# Editing a Minibinder Against a HAD-IA Family Hydrolase

The target was a HAD-IA family hydrolase from Thalassotalea. The site addressed by the 85-residue helical minibinder comprised a short stretch of strand, several helices and the neighbouring loops. All structures and outcomes described here came from model predictions rather than from experiments.

Target sequence: MQHWQRKGVLFDLDGTLVDTAADLHAVLNQLLARYQLPKISLEQVFPIGSDGIYPLLSLGFNHSLSTQEKQDLRAEFIDIYQRFPTRYCQLFDGIEETLTTLTDGNIPWGIVTNKPTNLTLPLMDKFSIFAASSVLVCGDTLAQRKPDPAPMHHAKKALDIEKSENILYVGDAKRDIDAGNAADMHTAIAEWGYISEQSNTQDWGARYLLTDPRELLALSI

Starting binder sequence: MDLLEWRLKQLIQLTQNLIEKYKDNPEKVEKFAELEKELTEALEELIEAEKNGVYNPEIIKEASEEVFELNFKYRKLRAEAQEEE

Predicted structure:
């Protein structure tokens, strides 16, 4: 009863469960080509791969954009992405084994992402293991999103777990650790994710630093 | 709406898989079939509400709570079936 494995797990999606950077990169460059702008490299996308569409637009469009321009470009980005939303993505190594083991052990797990529902569901459908999740919270499910703790509280209810400290949240961005800590959950950093070399992840305030998803299965609280 | 509908469709498929897995045990099949019926009715109600074009916060809240309870019932039945193996 002192070990984490007795209750539940929540995961981020992009950069934690699914390697989506190549899809985002391809969509961004297709959009930039429409505007006769230079291509961006995958290496430039990688450290912001979990940060949503607006940071990607800022990376590619190197001038100030009005609020309306940002909204219009986001809509174009989504239109392009939705045509082939899962072309290059794959589960990170070790994820399928980790999730299968949780499921077979009757440990509930779920997904809390800032990604919009219409971009998330194709990923859920591509990887059949995701059907076993107990909850999916997307960026538009609530008015609030990470780093606000509200999505974590919503997911906790669906896990049917009374004490927040019996839930582990795993993510690859500081906003994930901030959201989990604000919800009084235990937190782990997915070091395999979209993390800048300049980041000092030991300063994020997470309880655990994981280098492989399977390490989660051996955690003691 | 799309998220709740997606969840119900997944639970229906998962429940159908349990019916096939335990097809030689009529008592287990009966429990799973009742759950499948509940899930299907919930999905039909959700689809009908979307077709009417009027979704208010109270209807969405009630649907979300029902999906949560059906998901918990699925997990309970799955776990009980495993223990009896």
């Amino acid at each position: 009863m002192q070990h984490w494995q007795r209750k539940g797990v929540l995961f981020d999606l992009d950069g934690t469960l699914v390697d989506t950077a190549a899809d985002l990169h391809a969509v961004l460059n297709q959009l930039l080509a429409r505007y006769q702008l230079p291509k961006i490299s995958l290496e430039q996308v990688f450290p912001i791969g979990s940060d949503g569409i607006y940071p990607l637009l800022s990376l590619g469009f190197n001038h100030s954009l009005s609020t309306q321009e940002k909204q219009d470009l986001r809509a174009e980005f989504i239109d392009i992405y939705q045509r082939f939303p899962t072309r290059y993505c794959q589960l990170f190594d070790g994820i399928e084994e980790t999730l299968t083991t949780l499921t077979d052990g009757n440990i509930p797990w779920g997904i809390v992402t800032n990604k919009p529902t219409n971009l998330t569901l194709p990923l859920m459908d591509k990887f059949s293991i995701f059907a076993a999740s107990s909850v999916l919270v997307c960026g538009d499910t609530l008015a609030q999103r990470k780093p606000d703790p509200a999505p974590m509280h919503h997911a906790k209810k669906a896990l049917d777990i009374e004490k927040s400290e019996n839930i582990l949240y795993v993510g690859d961005a500081k906003r994930d650790i901030d959201a989990g800590n604000a919800a009084d959950m235990h937190t782990a950093i997915a070091e395999w994710g979209y993390i800048s070399e300049q980041s000092n992840t030991q300063d994020w305030g997470a309880r655990y630093l994981l280098t492989d998803p399977r390490e989660l299965l051996a955690l003691s609280i | 709406m799309d998220l709740l509908e997606w969840r119900l469709k997944q639970l229906i498929q998962l429940t159908q898989n349990l019916i096939e897995k335990y097809k030689d045990n009529p008592e287990k099949v009966e429990k799973f079939a009742e759950l499948e019926k509940e899930l299907t009715e919930a999905l039909e109600e959700l689809i009908e509400a979307e077709k009417n074009g009027v979704y208010n916060p109270e209807i969405i809240k009630e649907a979300s709570e029902e999906v949560f309870e059906l998901n918990f019932k699925y997990r309970k039945l799955r776990a009980e079936a495993q223990e009896e193996e």

At the outset, binder helix 1 lay against target residues between Leu121 and Leu136, while helix 3 reached from the target's Lys157 and Ala158 across to its Asn106. Each step edited the best design so far, called the parent sequence, and was judged against it.

## Helix 3 and the surface around target Ala158

Step 1. With F72I in place, predicted binding rose. Isoleucine lay against target Asp160, as phenylalanine had, and the binder's Arg75 gained a hydrogen bond to the backbone of target Ala158. The smaller side chain may have given this arginine, one helical turn away, room to settle. The edit was carried forward.

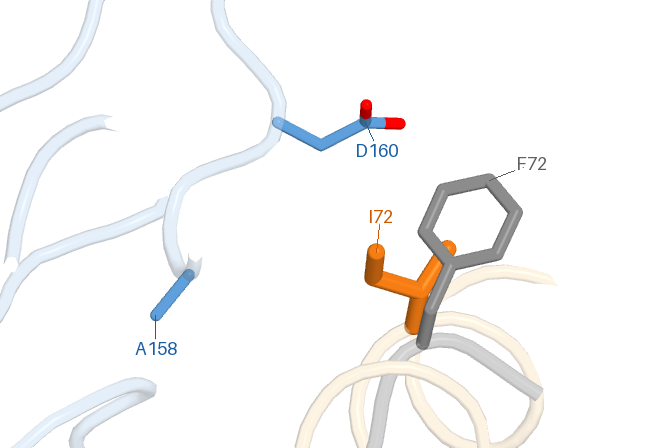
F72I beside target Ala158 and Asp160, with the old side chain in gray, the new one in orange and target residues in blue. In every panel, a dashed line is a polar contact in that particular model; the text counts only contacts that most of the models share.

Step 2. The effect of F68M on target binding was a probable large improvement. Both side chains rested on target His154, Lys157 and Ala158, and the binder's distant Leu3 gained a contact with target Thr141. The unchanged local partners left the gain unexplained, although flexible methionine may have followed the surface better than a rigid ring. F68M joined the parent sequence.

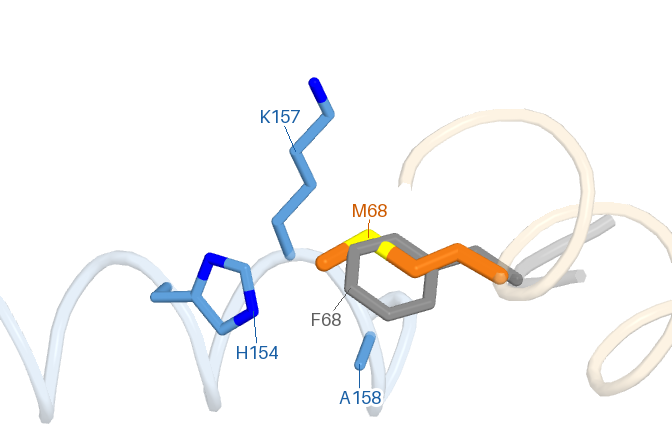
F68M beside target His154, Lys157 and Ala158.

## Helix 3 from target Asn106 to Leu159

Step 3. When introduced into this binder, R78N impaired predicted binding. Arginine had formed hydrogen bonds with target Asn106 and the backbone of target Thr103, whereas asparagine made no lasting contact. It was probably too short to span the gap.

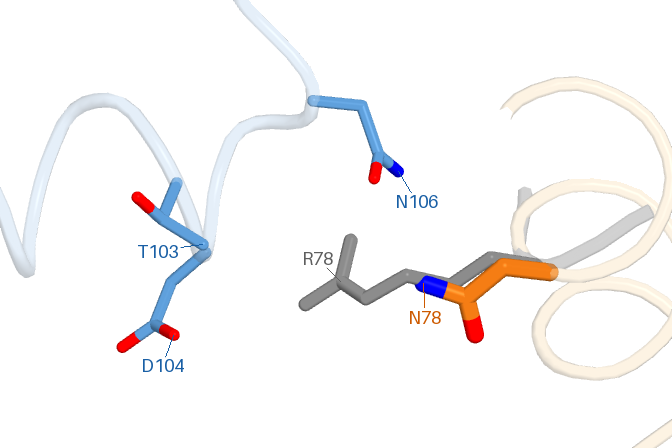
R78N near target Thr103, Asp104 and Asn106.

Step 4. Relative to the parent sequence, R75M made the modelled interaction much weaker. Arginine had packed against target Pro108 and Ser134 while hydrogen bonding to Ser134 and the backbones of Ala158 and Leu159. Methionine, which cannot donate such bonds, only leaned on Leu159. Elsewhere, binder Asn71 gained a bond to the target's Ala158 backbone, and binder Arg7 lost one to target Ser133.

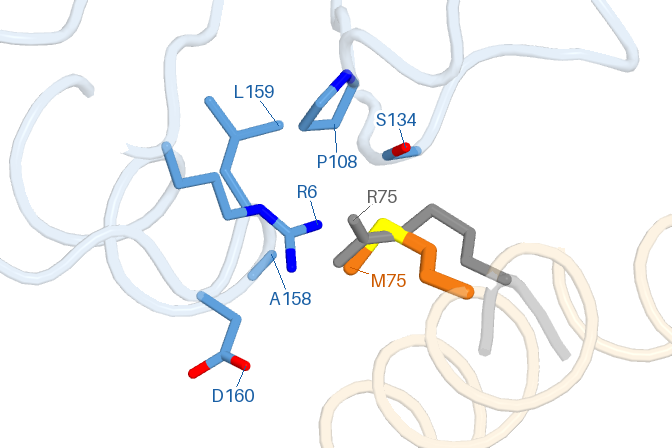
R75M among target Pro108, Ser134, Ala158, Leu159 and Asp160.

Step 5. In the presence of R75I, computed binding appeared greatly diminished. The variant could not be placed reliably on the target, so its contacts were unknown. Like methionine, isoleucine lacks side-chain donors, which suggested that hydrophobic bulk could not replace arginine's hydrogen bonds.

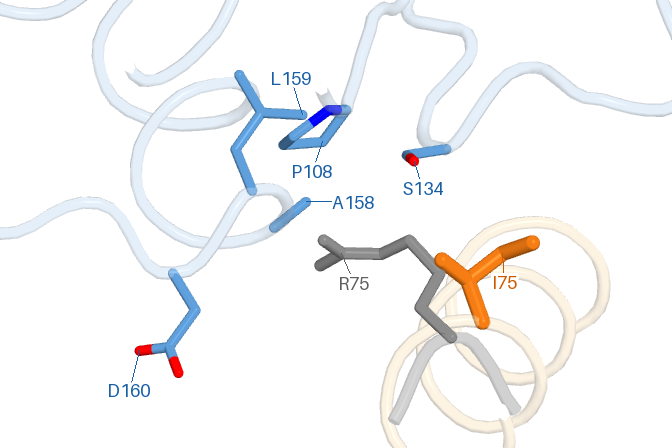
R75I with target Pro108, Ser134, Ala158 and Leu159.

Step 6. With M68H in place, predicted binding fell sharply. Histidine kept methionine's contacts with target Lys157 and Ala158 but lost His154. Binder Asn71 also lost its packing against target Ser134, and binder Arg75 its hydrogen bond to that serine, although binder Leu14 gained packing against target Ala131. The polar ring may have fitted poorly and shifted the helix.

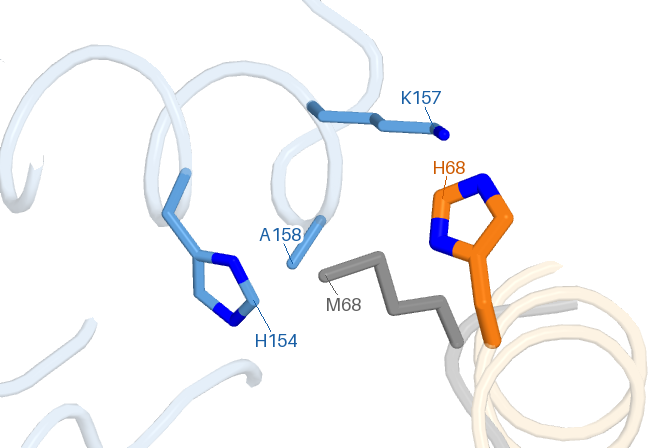
M68H beside target His154, Lys157 and Ala158.

Step 7. The effect of A79L on target binding was a probable severe impairment. Alanine had only grazed target Asn106. Leucine pressed against it, and binder Met68 lost contact with target His154. Added bulk against a polar loop may have tilted helix 3, illustrating how a new contact can cost an existing one.

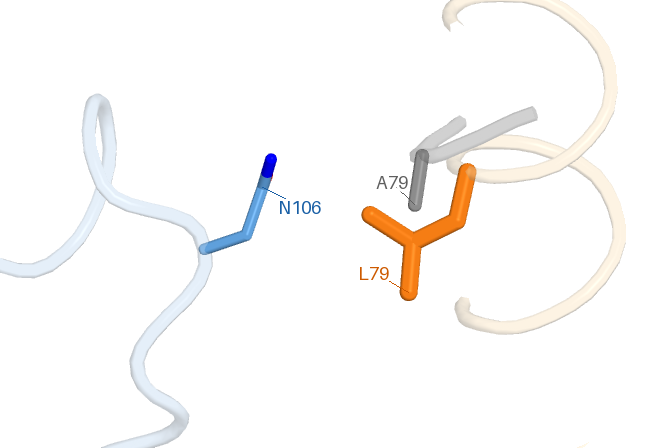
A79L next to target Asn106.

## Helices 1 and 3 on either side of target Ser133 and Ser134

Step 8. When introduced into this binder, R7M/R78K greatly impaired predicted binding. In the parent sequence, Arg7 had hydrogen bonded to the side chain and backbone of target Ser133, and Arg78 to target Thr103 and Asn106. No dependable arrangement emerged for the variant, and the loss could not be assigned to either edit alone.

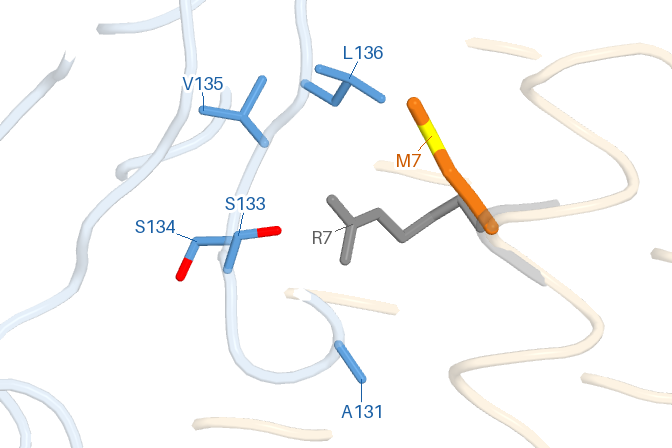
R7M, with the variant laid onto the parent's pose, near target Ala131, Ser133 and Leu136.

Step 9. Relative to the parent sequence, M68L made the modelled interaction much weaker. Leucine retained target Ala158 but gave up His154 and Lys157, while binder Leu14 gained packing against target Ala131. Hydrophobicity alone was apparently insufficient, since the branched side chain lacked methionine's reach and flexibility.

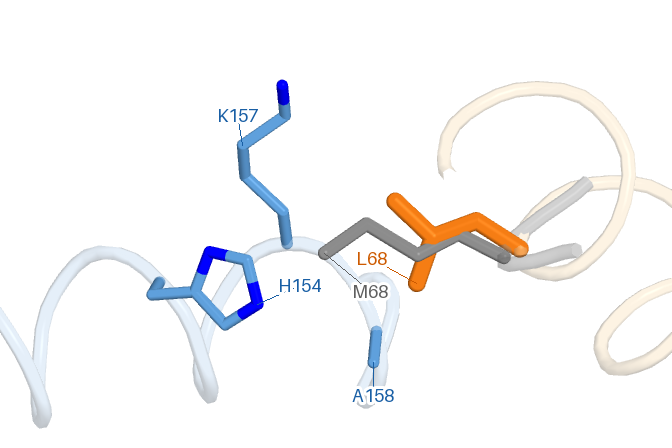
M68L beside target His154, Lys157 and Ala158.

Step 10. In the presence of D2S, computed binding appeared essentially unaffected. Aspartate had merely brushed target Thr117 and Leu121, and serine brushed only Leu121. This peripheral position seemed to contribute little, and the parent sequence kept Asp2.

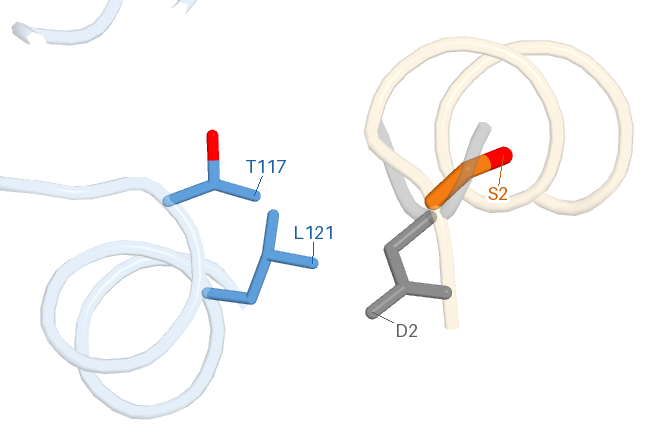
D2S near target Thr117 and Leu121.

Step 11. With R75K in place, predicted binding fell steeply. Lysine still packed against target Ser134 and bonded to the Ala158 backbone, but it lost the Pro108 contact and the hydrogen bonds to Ser134 and Leu159. Because the charge was preserved, the result pointed to arginine's broad guanidinium group, which can donate in several directions at once.

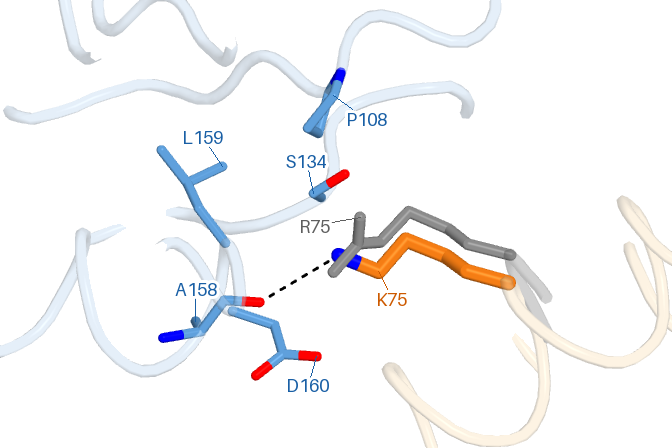
R75K among target Pro108, Ser134, Ala158 and Leu159.

Step 12. The effect of R7F on target binding was a probable large impairment. The complex could not be modelled with confidence. Phenylalanine's ring cannot reproduce arginine's hydrogen bonds to target Ser133, and it was presumably a poor match for this polar loop.

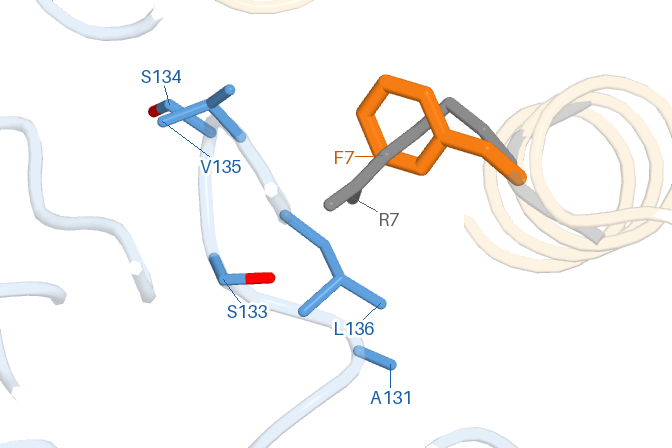
R7F, with the variant laid onto the parent's pose, near target Ala131, Ser133 and Leu136.

Step 13. When introduced into this binder, R7K/L14Y severely impaired predicted binding. Lysine kept the bond to the backbone of target Ser133 but lost the one to its side chain. Tyrosine packed against target Ala131 and Ala132, where leucine had only skimmed Ala131. The lost bond, the added bulk or both could have been responsible.

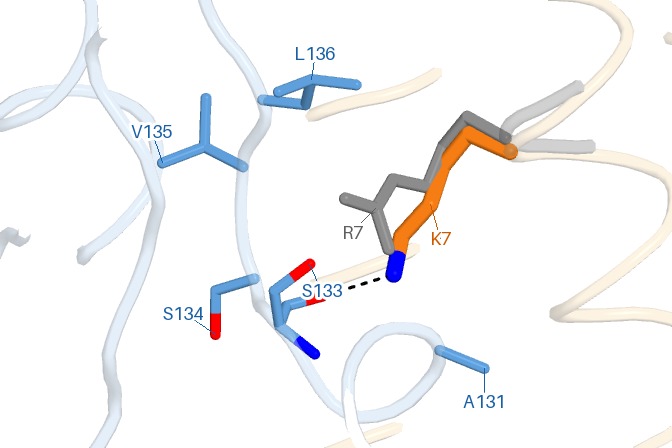
R7K near target Ala131, Ser133, Ser134 and Leu136.

Step 14. Relative to the parent sequence, L14D made the modelled interaction much weaker. Both residues made only glancing contact with target Ala131, so the contacts did not explain the result. One possibility was the cost of partly shielding a charge from water beside a nonpolar surface.

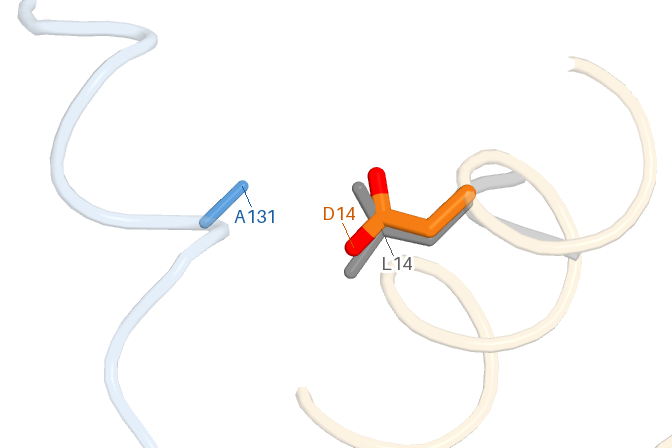
L14D next to target Ala131.

Step 15. In the presence of R7E/M68L, computed binding appeared greatly diminished. Glutamate lost arginine's bonds to target Ser133 and scarcely reached Leu136, while leucine contacted target Lys157 and Ala158 but not His154. M68L had already been very damaging alone, so the share due to the charge reversal remained unknown.

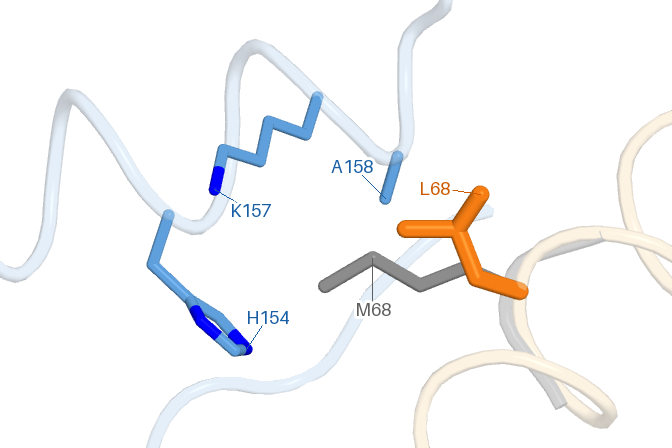
M68L, from the R7E/M68L variant, beside target His154, Lys157 and Ala158.

## Helix 2 and the rim near target His154

Step 16. With E34A/S64T in place, predicted binding rose. Binder position 34, on helix 2, had no persistent target contact before or after, and threonine at 64 touched target His154 as lightly as serine had. The contacts therefore offered no explanation. Alanine may have stabilized its helix, or threonine may have adjusted local packing, but neither edit was tested alone. Both were carried forward.

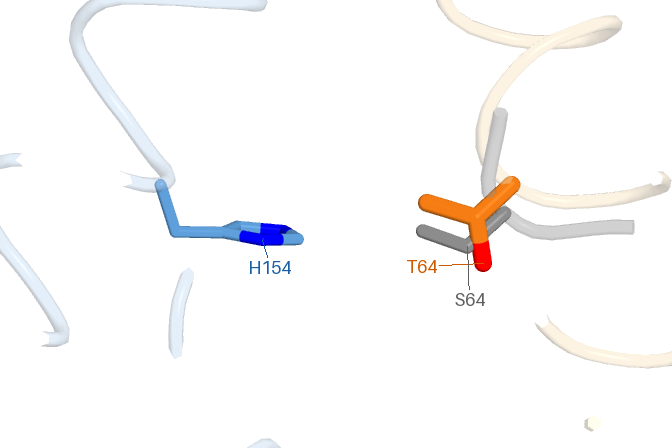
S64T next to target His154.

## The interface as a whole

The best design carried E34A/S64T/F68M/F72I and was predicted to bind far better than the starting design, with a confidently modelled interface.

Final binder sequence: MDLLEWRLKQLIQLTQNLIEKYKDNPEKVEKFAALEKELTEALEELIEAEKNGVYNPEIIKEATEEVMELNIKYRKLRAEAQEEE

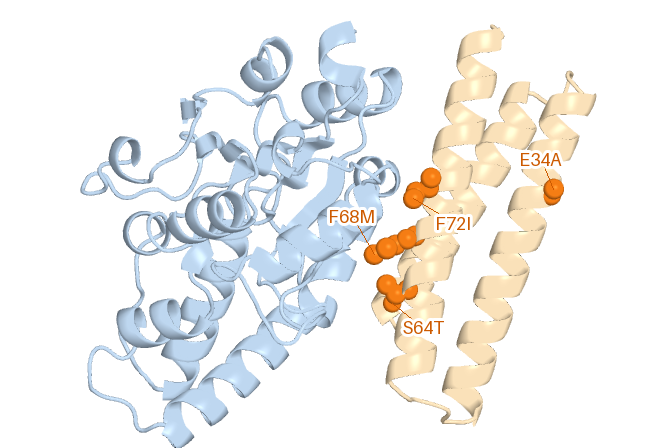
The whole final complex, with the target in pale blue, the binder in pale orange and side chains that differ from the start as orange spheres.

The predictions favored binder arginines wherever the target offered backbone carbonyls and polar loop residues. Arg7 bonded to target Ala131 and Ser133, Arg75 to target Ser134, Ala158 and Leu159, and Arg78 to target Thr103 and Asn106. Alongside them, the preferred residues were flexible methionine at 68, spread over target His154, Lys157 and Ala158, and isoleucine rather than phenylalanine at 72.

Binder Leu3, Trp6, Gln10 and Gln82 completed the interface but were never varied. Leu3 met target Leu136, Gln10 met target Ala131, and Gln82 bonded to target Asn106. Trp6 covered target Leu121 and Met124 while bonding to Asp125.

The predictions argued against replacing those arginines, even with lysine at 75. They also disfavored a ring or leucine at binder position 68, aspartate at 14 and a residue as bulky as leucine at 79, where alanine was preferred.